The binder covered a patch of strands and adjoining loops on a PaaI family thioesterase from Slackia. The strands presented isoleucine, phenylalanine, lysine and small polar side chains, and the loops added glycine, arginine, proline and threonine.

Target sequence: MKLNPEYVKVASKMIDESPYLKLLGTTTELLDAGHYRCRMELDRKHTNMFGGINGGVNAGLLDSVTYWCLLCCMPEDVGYTTIDLTVNDMHSAQSGIIYAEGEVIKHGRTISLTEGRITDEKGTLIAYGTSKLFASPTIQPMSLAAEYLGIGTMPPKFID

Starting binder, a 94-residue helical minibinder: GREERLEKIEELLEDLREYLGDELFDEAASKARDEEGKDEAVEILEDFARETDNYLLKIIVAMIVAMIKNDLDDEEFEEVYEIAKDLYRRLAAQ

This is the structural model for those sequences.
Amino acid sequence: MKLNPEYVKVASKMIDESPYLKLLGTTTELLDAGHYRCRMELDRKHTNMFGGINGGVNAGLLDSVTYWCLLCCMPEDVGYTTIDLTVNDMHSAQSGIIYAEGEVIKHGRTISLTEGRITDEKGTLIAYGTSKLFASPTIQPMSLAAEYLGIGTMPPKFID
Amino acid sequence: GREERLEKIEELLEDLREYLGDELFDEAASKARDEEGKDEAVEILEDFARETDNYLLKIIVAMIVAMIKNDLDDEEFEEVYEIAKDLYRRLAAQ
């Protein structure tokens, strides 16, 4: 079975439209099995009192990409949640496009380890983080969120 | 082995007794010991996890369910057990 491109399209839109990620202004560039990339134009709302990217924005971006990079690795009917997130703020950014990427390091049956990084247009590493995620049938999967949002039924995640 | 895994499962269930209540605990723990009762123990605990509003408790119970299902290798089992113990310590400190 293969990852369905229509699922990826719908899921990417749901991610971009989610309230907090819409507030940050992130746009999905890649959603694939074990990899997620997004971009965000750095704006005044993202800055700290010194004019550089706020540490909380770094944490929010890392929380997002370390989570979504696992989505297309997971079975369709299994949800998952973040157990922890580590954030290492490494370099400031004042303007321009910010890129965030997440990658699955280890996909276990219940515990997965992912990592994320934030870079500017020059490839400068702004922040780095890791996350542990726990998967369980008792955690709501994305298909259920689609129903709550009134989007209807999601396409199947996997196709022949 | 099997006995060590059961001891760890029972330890976590006992830690959660005050949150589960005596009746639910007794039923879940009793059924989790027997191979024939495991599916029922899982059902009981999953229903509890779905109903509780306590986020840490929901995750810990779901981790116990994963341990009971016994489809984890030894490394994965130990990892889940250690995380569940840590989360319980946080829950108990509230």
């Amino acid at each position: 079975m293969k990852l369905n491109p229509e699922y990826v399209k719908v899921a990417s839109k749901m991610i971009d439209e989610s309230p907090y990620l819409k507030l940050l202004g992130t746009t999905t560039e890649l959603l694939d099995a074990g990899h997620y990339r997004c971009r965000m134009e750095l704006d005044r709302k993202h800055t700290n009192m010194f004019g550089g990217i706020n540490g909380g924005v770094n944490a929010g971006l890392l929380d997002s990409v370390t989570y979504w990079c696992l989505l297309c690795c997971m079975p369709e009917d299994v949800g998952y949640t973040t157990i922890d997130l580590t954030v290492n703020d490494m370099h400031s950014a004042q303007s321009g496009i910010i890129y965030a990427e997440g990658e699955v390091i280890k996909h276990g049956r219940t515990i997965s380890l992912t990592e994320g990084r934030i870079t500017d247009e020059k490839g400068t590493l702004i922040a780095y983080g890791t996350s542990k995620l726990f998967a369980s049938p008792t955690i709501q999967p994305m298909s259920l969120a689609a129903e709550y949002l009134g989007i209807g039924t999601m396409p199947p995640k996997f196709i022949d | 082995g099997r006995e060590e895994r059961l001891e760890k499962i029972e330890e976590l269930l006992e830690d959660l007794r005050e949150y589960l209540g005596d009746e639910l605990f007794d039923e879940a723990a009793s059924k989790a010991r027997d191979e024939e009762g495991k599916d029922e123990a899982v059902e009981i605990l999953e229903d509890f996890a779905r109903e509780t509003d306590n986020y840490l408790l929901k995750i810990i119970v779901a981790m116990i369910v994963a341990m009971i299902k016994n489809d984890l290798d030894d490394e994965e089992f130990e990892e889940v057990y250690e995380i569940a113990k840590d989360l319980y310590r946080r829950l108990a400190a509230q």

All structures and effects on binding were computed rather than measured. At the start, binder helix 3 lay against target Thr138, helix 4 crossed target Thr81, Ile83 and Phe134, and helix 5 and its preceding loop reached target residues including Lys106, Arg109, Ile111 and Lys132. Every mutation was in the binder, and each mutant was compared with the best design so far, called the working design.

Mutating Tyr55 to Phe together with Ile59 to Val strengthened predicted binding, and both mutations were carried forward. Tyr55 had hydrogen-bonded to target Thr81, whereas Phe55, lacking the hydroxyl, packed against it. Position 59 shifted from target Thr81 to Phe134, a suitable nonpolar partner for valine. Elsewhere, binder Glu76 gained hydrogen bonds to target Thr110 and Ile111, and binder Glu79 lost its salt bridge to target Lys106. Neither mutation could be credited separately.

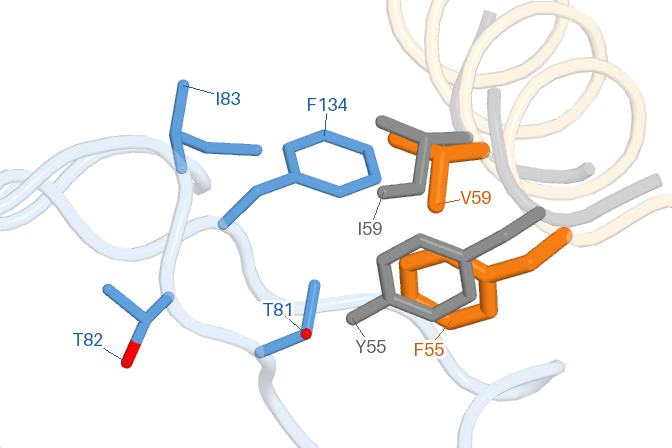
Tyr55 to Phe and Ile59 to Val (old side chains gray, new orange), with target Thr81, Ile83 and Phe134 in blue. Dashes in these pictures mark polar contacts in a single prediction; a bond that most other predictions lack is treated as absent in the text.

Arg50 to Glu was predicted to be harmful and was discarded. Arg50 had rested on target Thr138, and the mutant could not be placed on the target with confidence, so the effect of the charge reversal on individual contacts was unclear.

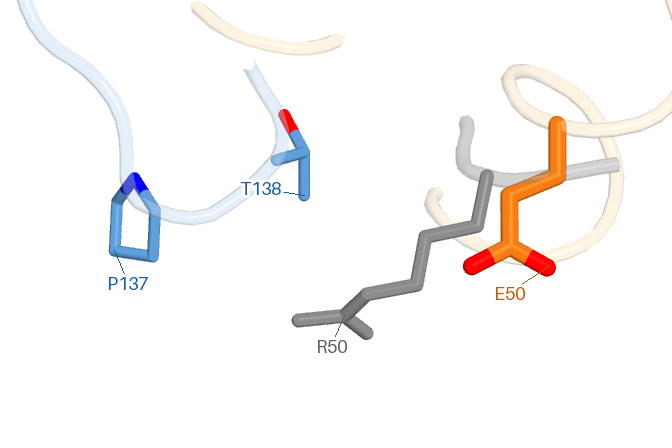
Arg50 to Glu, with target Pro137 and Thr138.

Val65 to Ala was favored by the calculation and entered the working design. Neither residue made a stable contact with the target from this helix 4 position. A salt bridge appeared between binder Glu75 and target Lys106, so the benefit may have been indirect.

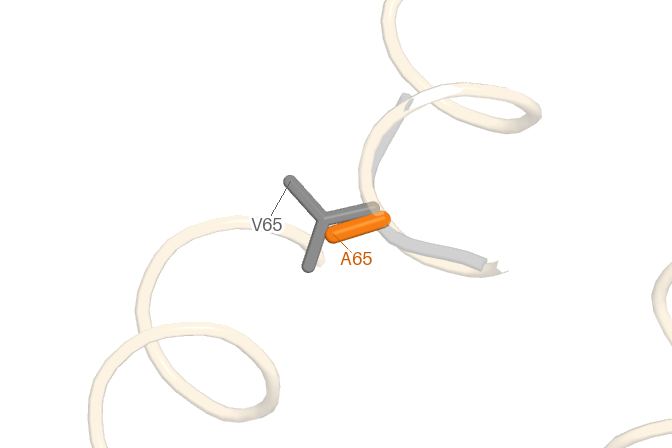
Val65 to Ala, with no target residue near enough to show.

With Arg50 mutated to Gln, predicted affinity was lower, and arginine stayed. Glutamine still packed against target Thr138, and binder Glu79 regained its salt bridge to target Lys106. The contacts did not explain the decline.

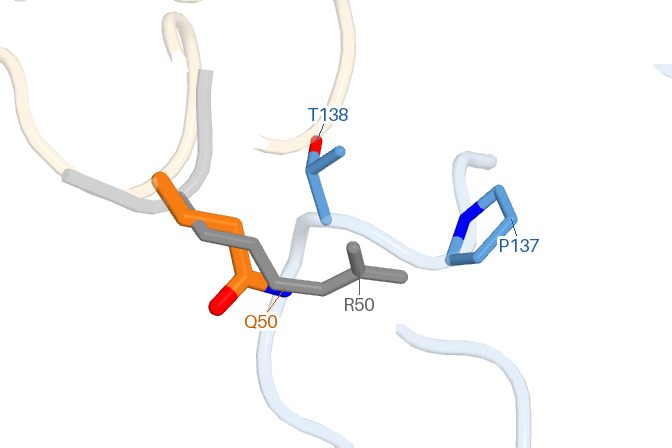
Arg50 to Gln, beside target Pro137 and Thr138.

Glu79 to Tyr made predicted binding much weaker and was rejected. Tyrosine kept the glutamate's contact with target Ile111 and added one with Lys132, but binder Glu76 lost its packing against target Gly108 and Arg109 and a hydrogen bond to Thr110. Fitting the ring may have displaced this part of helix 5.

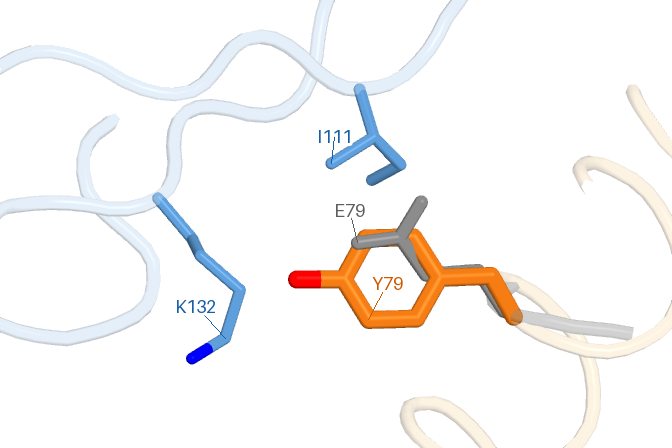
Glu79 to Tyr, with target Ile111 and Lys132.

The mutant combining Ala49 to Lys and Asp71 to Phe was strongly disfavored by the calculation and was dropped. Ala49 had touched target Thr138, and Asp71, in the binder loop, had formed a salt bridge with target Arg109. Both replacements were bulkier and one removed that charge pairing, but no reliable complex was predicted and the cause could not be assigned.

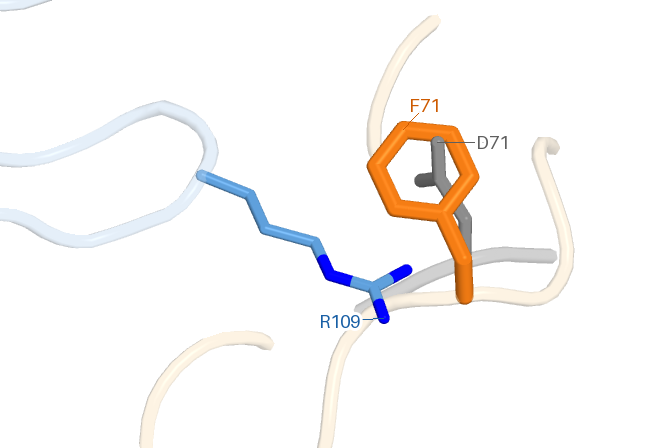
Asp71 to Phe, with target Arg109.

Met63 to Tyr sharply lowered predicted affinity and was not kept. Met63 had packed from helix 4 against target Ile83 and Phe134, whereas the mutant's placement was uncertain. Flexible, nonpolar methionine probably fitted this hydrophobic surface better than a rigid ring bearing a hydroxyl.

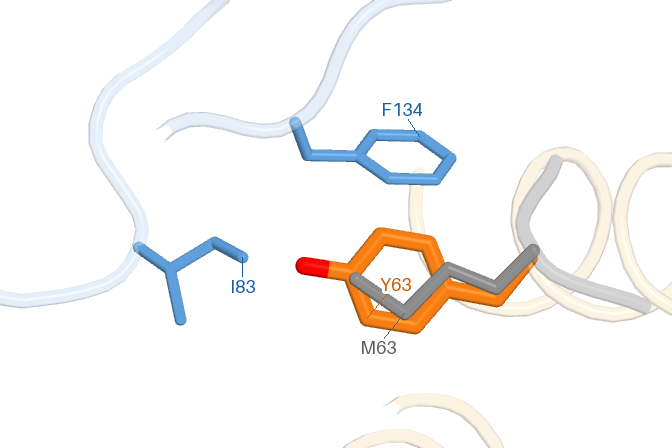
Met63 to Tyr, with target Ile83 and Phe134.

Asp71 to Gln with Glu76 to His was predicted to be very harmful, leaving the working design unchanged. Gln71 exchanged the salt bridge to target Arg109 for a hydrogen bond to Thr110. Glu76 had hydrogen-bonded to the backbone of target Arg109, Thr110 and Ile111 and to the Thr110 side chain, whereas His76 only grazed target Lys106. Binder Glu75 also lost its salt bridge. Loss of the Glu76 network was a plausible cause, although this mutant did not isolate it.

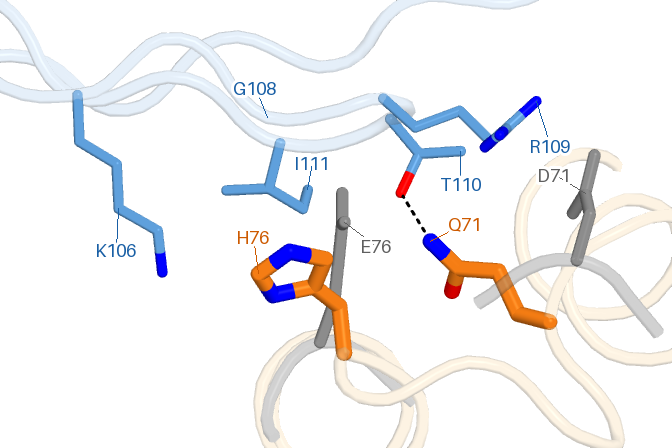
Asp71 to Gln and Glu76 to His, with target Lys106, Arg109, Thr110 and Ile111.

Ala62 to Ser raised predicted affinity and was adopted. Serine preserved the alanine's packing against target Phe134 and added a hydrogen bond to target Thr138. Its hydroxyl apparently reached a polar partner without crowding helix 4 against the aromatic ring.

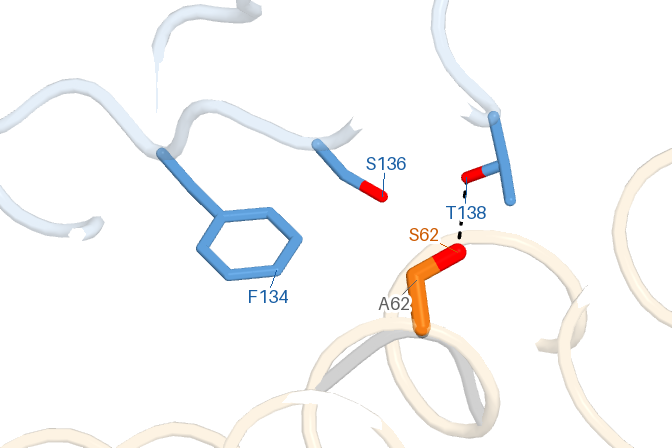
Ala62 to Ser, with target Phe134, Ser136 and Thr138.

When Ala66 to Asp was paired with Glu75 to Arg, predicted binding was weaker, and neither was retained. Ala66 had brushed target Thr110, and Asp66 added only marginal contacts with Phe134 and Ala135. Arg75 lost the glutamate's light contact with target Lys106, and binder Glu76 lost part of its hold on the target. An unpaired carboxylate or repulsion between arginine and lysine could have contributed.

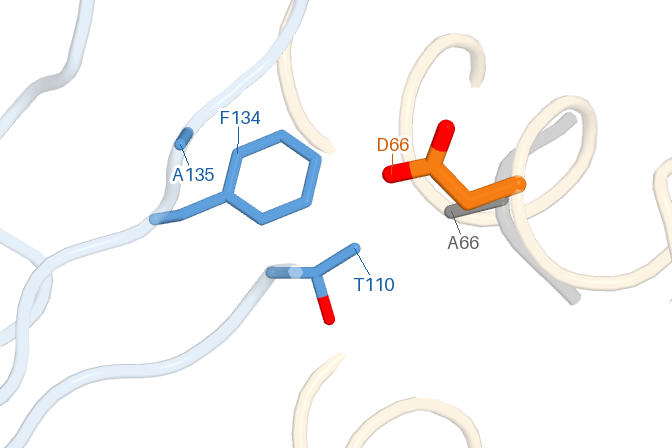
Ala66 to Asp, with target Thr110, Phe134 and Ala135.

Val80 to Thr was predicted to be harmless but brought no gain, so valine remained. This helix 5 position traded packing against target Ile111 for a hydrogen bond to Thr110. Binder Leu72 gained contact with target Thr110 while binder Met63 left target Ile83, and these changes may have cancelled out.

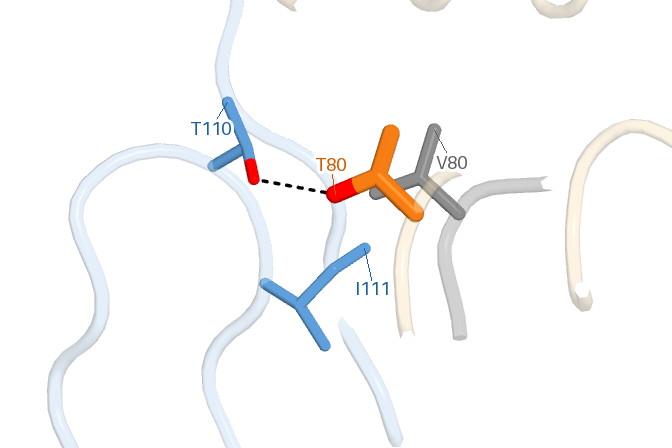
Val80 to Thr, with target Thr110 and Ile111.

Combining Arg50 to Tyr with Val80 to Thr lowered predicted affinity, and the pair was set aside. Thr80 again hydrogen-bonded to target Thr110, but Tyr50 lost the arginine's contact with target Thr138. Because the threonine alone had been neutral, tyrosine was the likely cause. Arginine's flexible reach or positive charge may have mattered, as glutamate and glutamine had also been disfavored.

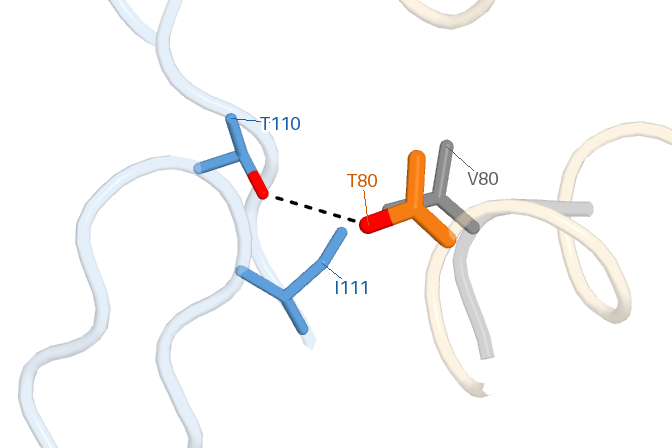
Val80 to Thr in the double mutant, beside target Thr110 and Ile111.

The calculation strongly disfavored Val80 to Glu, which was discarded. Glutamate kept the contact with target Ile111 and hydrogen-bonded to Thr110. However, binder Glu76 lost contact with target Gly108 and its bond to the Arg109 backbone, and binder Met63 left target Ile83. A second carboxylate one helical turn from Glu76 may have disturbed it in a way that uncharged threonine did not.

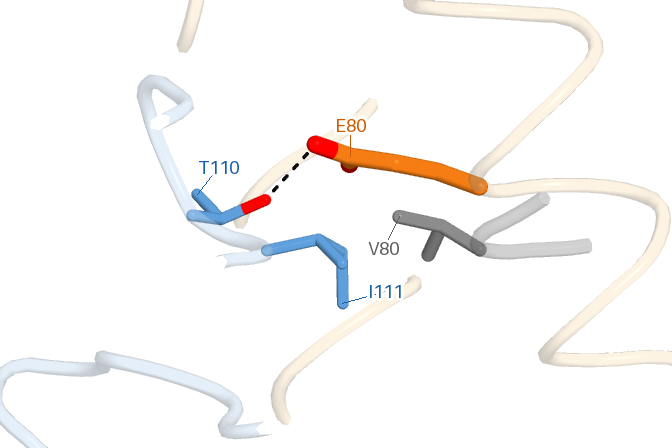
Val80 to Glu, with target Thr110 and Ile111.

Phe55 to Met together with Glu76 to Ala gave much weaker predicted binding and was rejected. Neither new residue held a stable contact, so the packing against target Thr81 and the hydrogen bonds to target Arg109 through Ile111 disappeared together. Alanine's methyl group could not form such bonds, but the share of each mutation was unresolved.

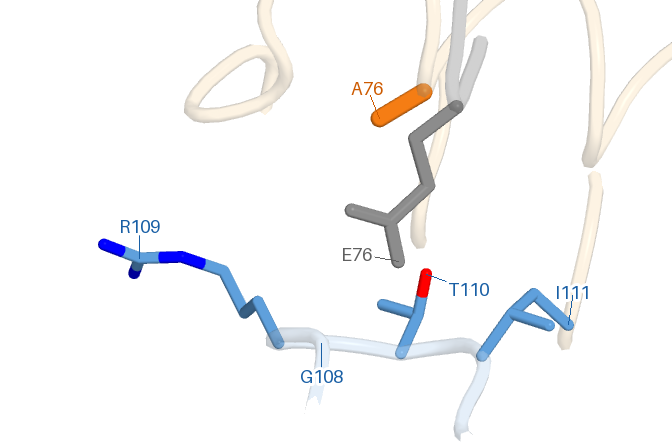
Glu76 to Ala, with target Gly108, Arg109, Thr110 and Ile111.

Leu24 to Val with Glu46 to Tyr was predicted to be helpful, and both joined the working design. Position 24, in helix 2, had no consistent target contact before or after. In helix 3, Glu46 had touched only target Thr138, whereas Tyr46 also covered Pro137. Aromatic rings often pack well against proline, which could explain the gain, although the mutations were not tested apart.

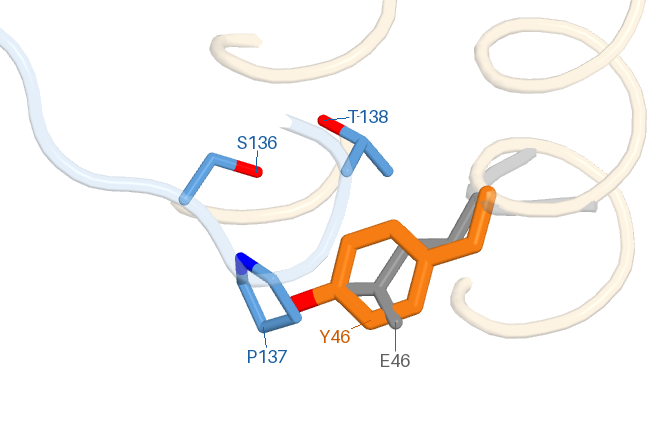
Glu46 to Tyr, with target Ser136, Pro137 and Thr138.

Glu76 to Ile weakened predicted binding and was not adopted. Isoleucine made only a glancing contact with target Ile111 and none of the glutamate's hydrogen bonds. Binder Asp71 and Leu72 stopped packing against target Arg109, and binder Glu75 lost its salt bridge, although binder Glu79 gained one with target Lys132. This single mutation supported the inference that the carboxylate anchored the surrounding interface.

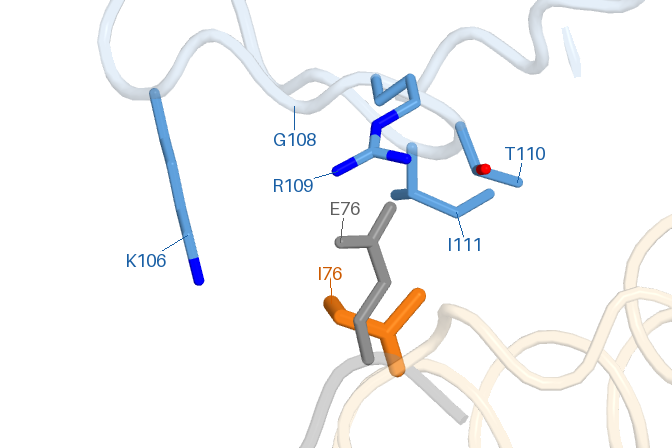
Glu76 to Ile, with target Lys106 and Gly108 through Ile111.

Asp71 to Leu left predicted affinity about the same, and aspartate was retained. Leucine gave up the packing and backbone hydrogen bond with target Arg109, while binder Ala66 gained contact with target Phe134 and binder Glu76 with target Ile111. The Asp71 contacts thus appeared dispensable or readily compensated.

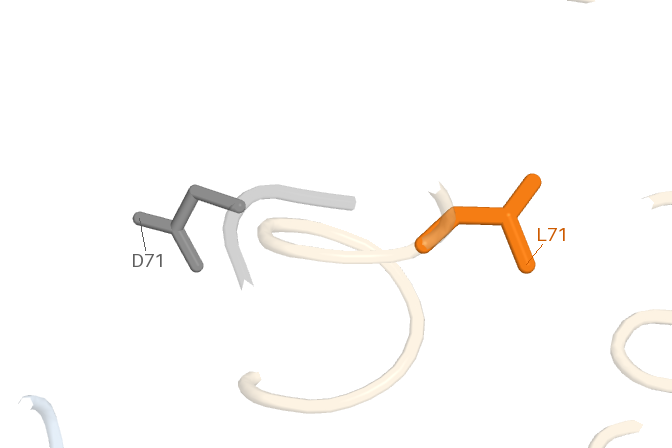
Asp71 to Leu, with the old binder overlaid on the new pose and no target residue near enough to show.

Val59 to Phe was predicted to be very harmful and was dropped. Val59 had packed against target Phe134, whereas Phe59 lay on target Thr81, which binder Phe55 no longer contacted. The larger ring probably competed with its helix 4 neighbor for space.

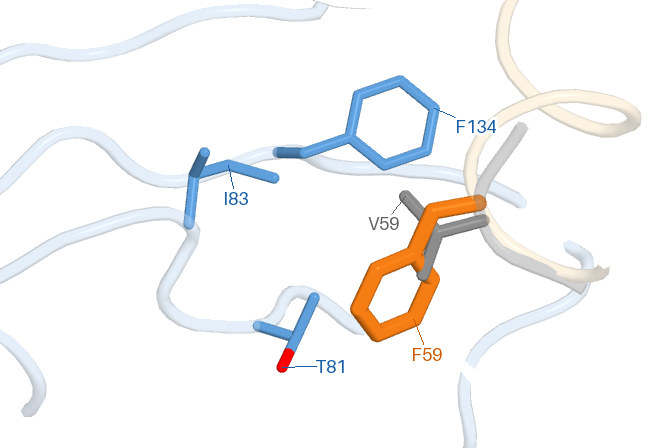
Val59 to Phe, with target Thr81, Ile83 and Phe134.

The best design overall carried Leu24 to Val, Glu46 to Tyr, Tyr55 to Phe, Ile59 to Val, Ala62 to Ser and Val65 to Ala. Its predicted binding was much stronger than that of the starting binder, and its interface was modelled with confidence.

Final sequence: GREERLEKIEELLEDLREYLGDEVFDEAASKARDEEGKDEAVEILYDFARETDNFLLKVIVSMIAAMIKNDLDDEEFEEVYEIAKDLYRRLAAQ

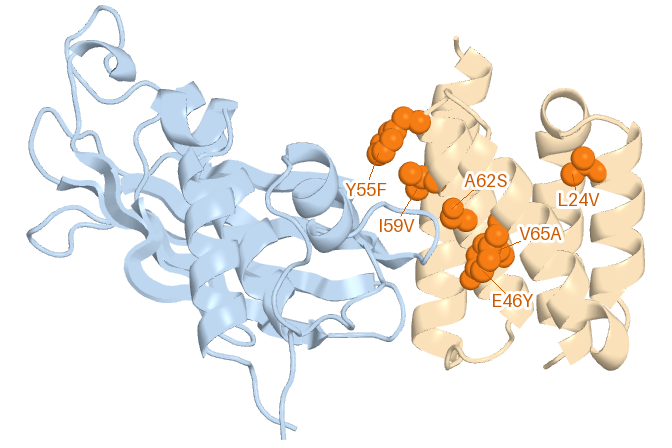
The final complex, with the target pale blue, the binder pale orange and side chains that differ from the start as orange spheres.

Against this target, the predictions favored a polar anchor beside closely fitted nonpolar packing. The anchor was binder Glu76, hydrogen-bonded to target Arg109, Thr110 and Ile111, with binder Glu75 pairing with target Lys106. On helix 4, the favored set was Phe55 against target Thr81, with compact Val59 and flexible Met63 over the surface formed by target Ile83 and Phe134. At the target's Pro137 and Thr138 loop, the calculation preferred a small hydroxyl at binder position 62, arginine at 50 and, less certainly, an aromatic ring at 46. Binder position 71 tolerated leucine, and position 80 accepted valine or threonine. The predictions argued against aromatic rings at binder positions 59, 63 and 79, a negative charge at 80, and replacing Arg50 or Glu76. New contacts that came at the expense of the Glu76 network were consistently disfavored.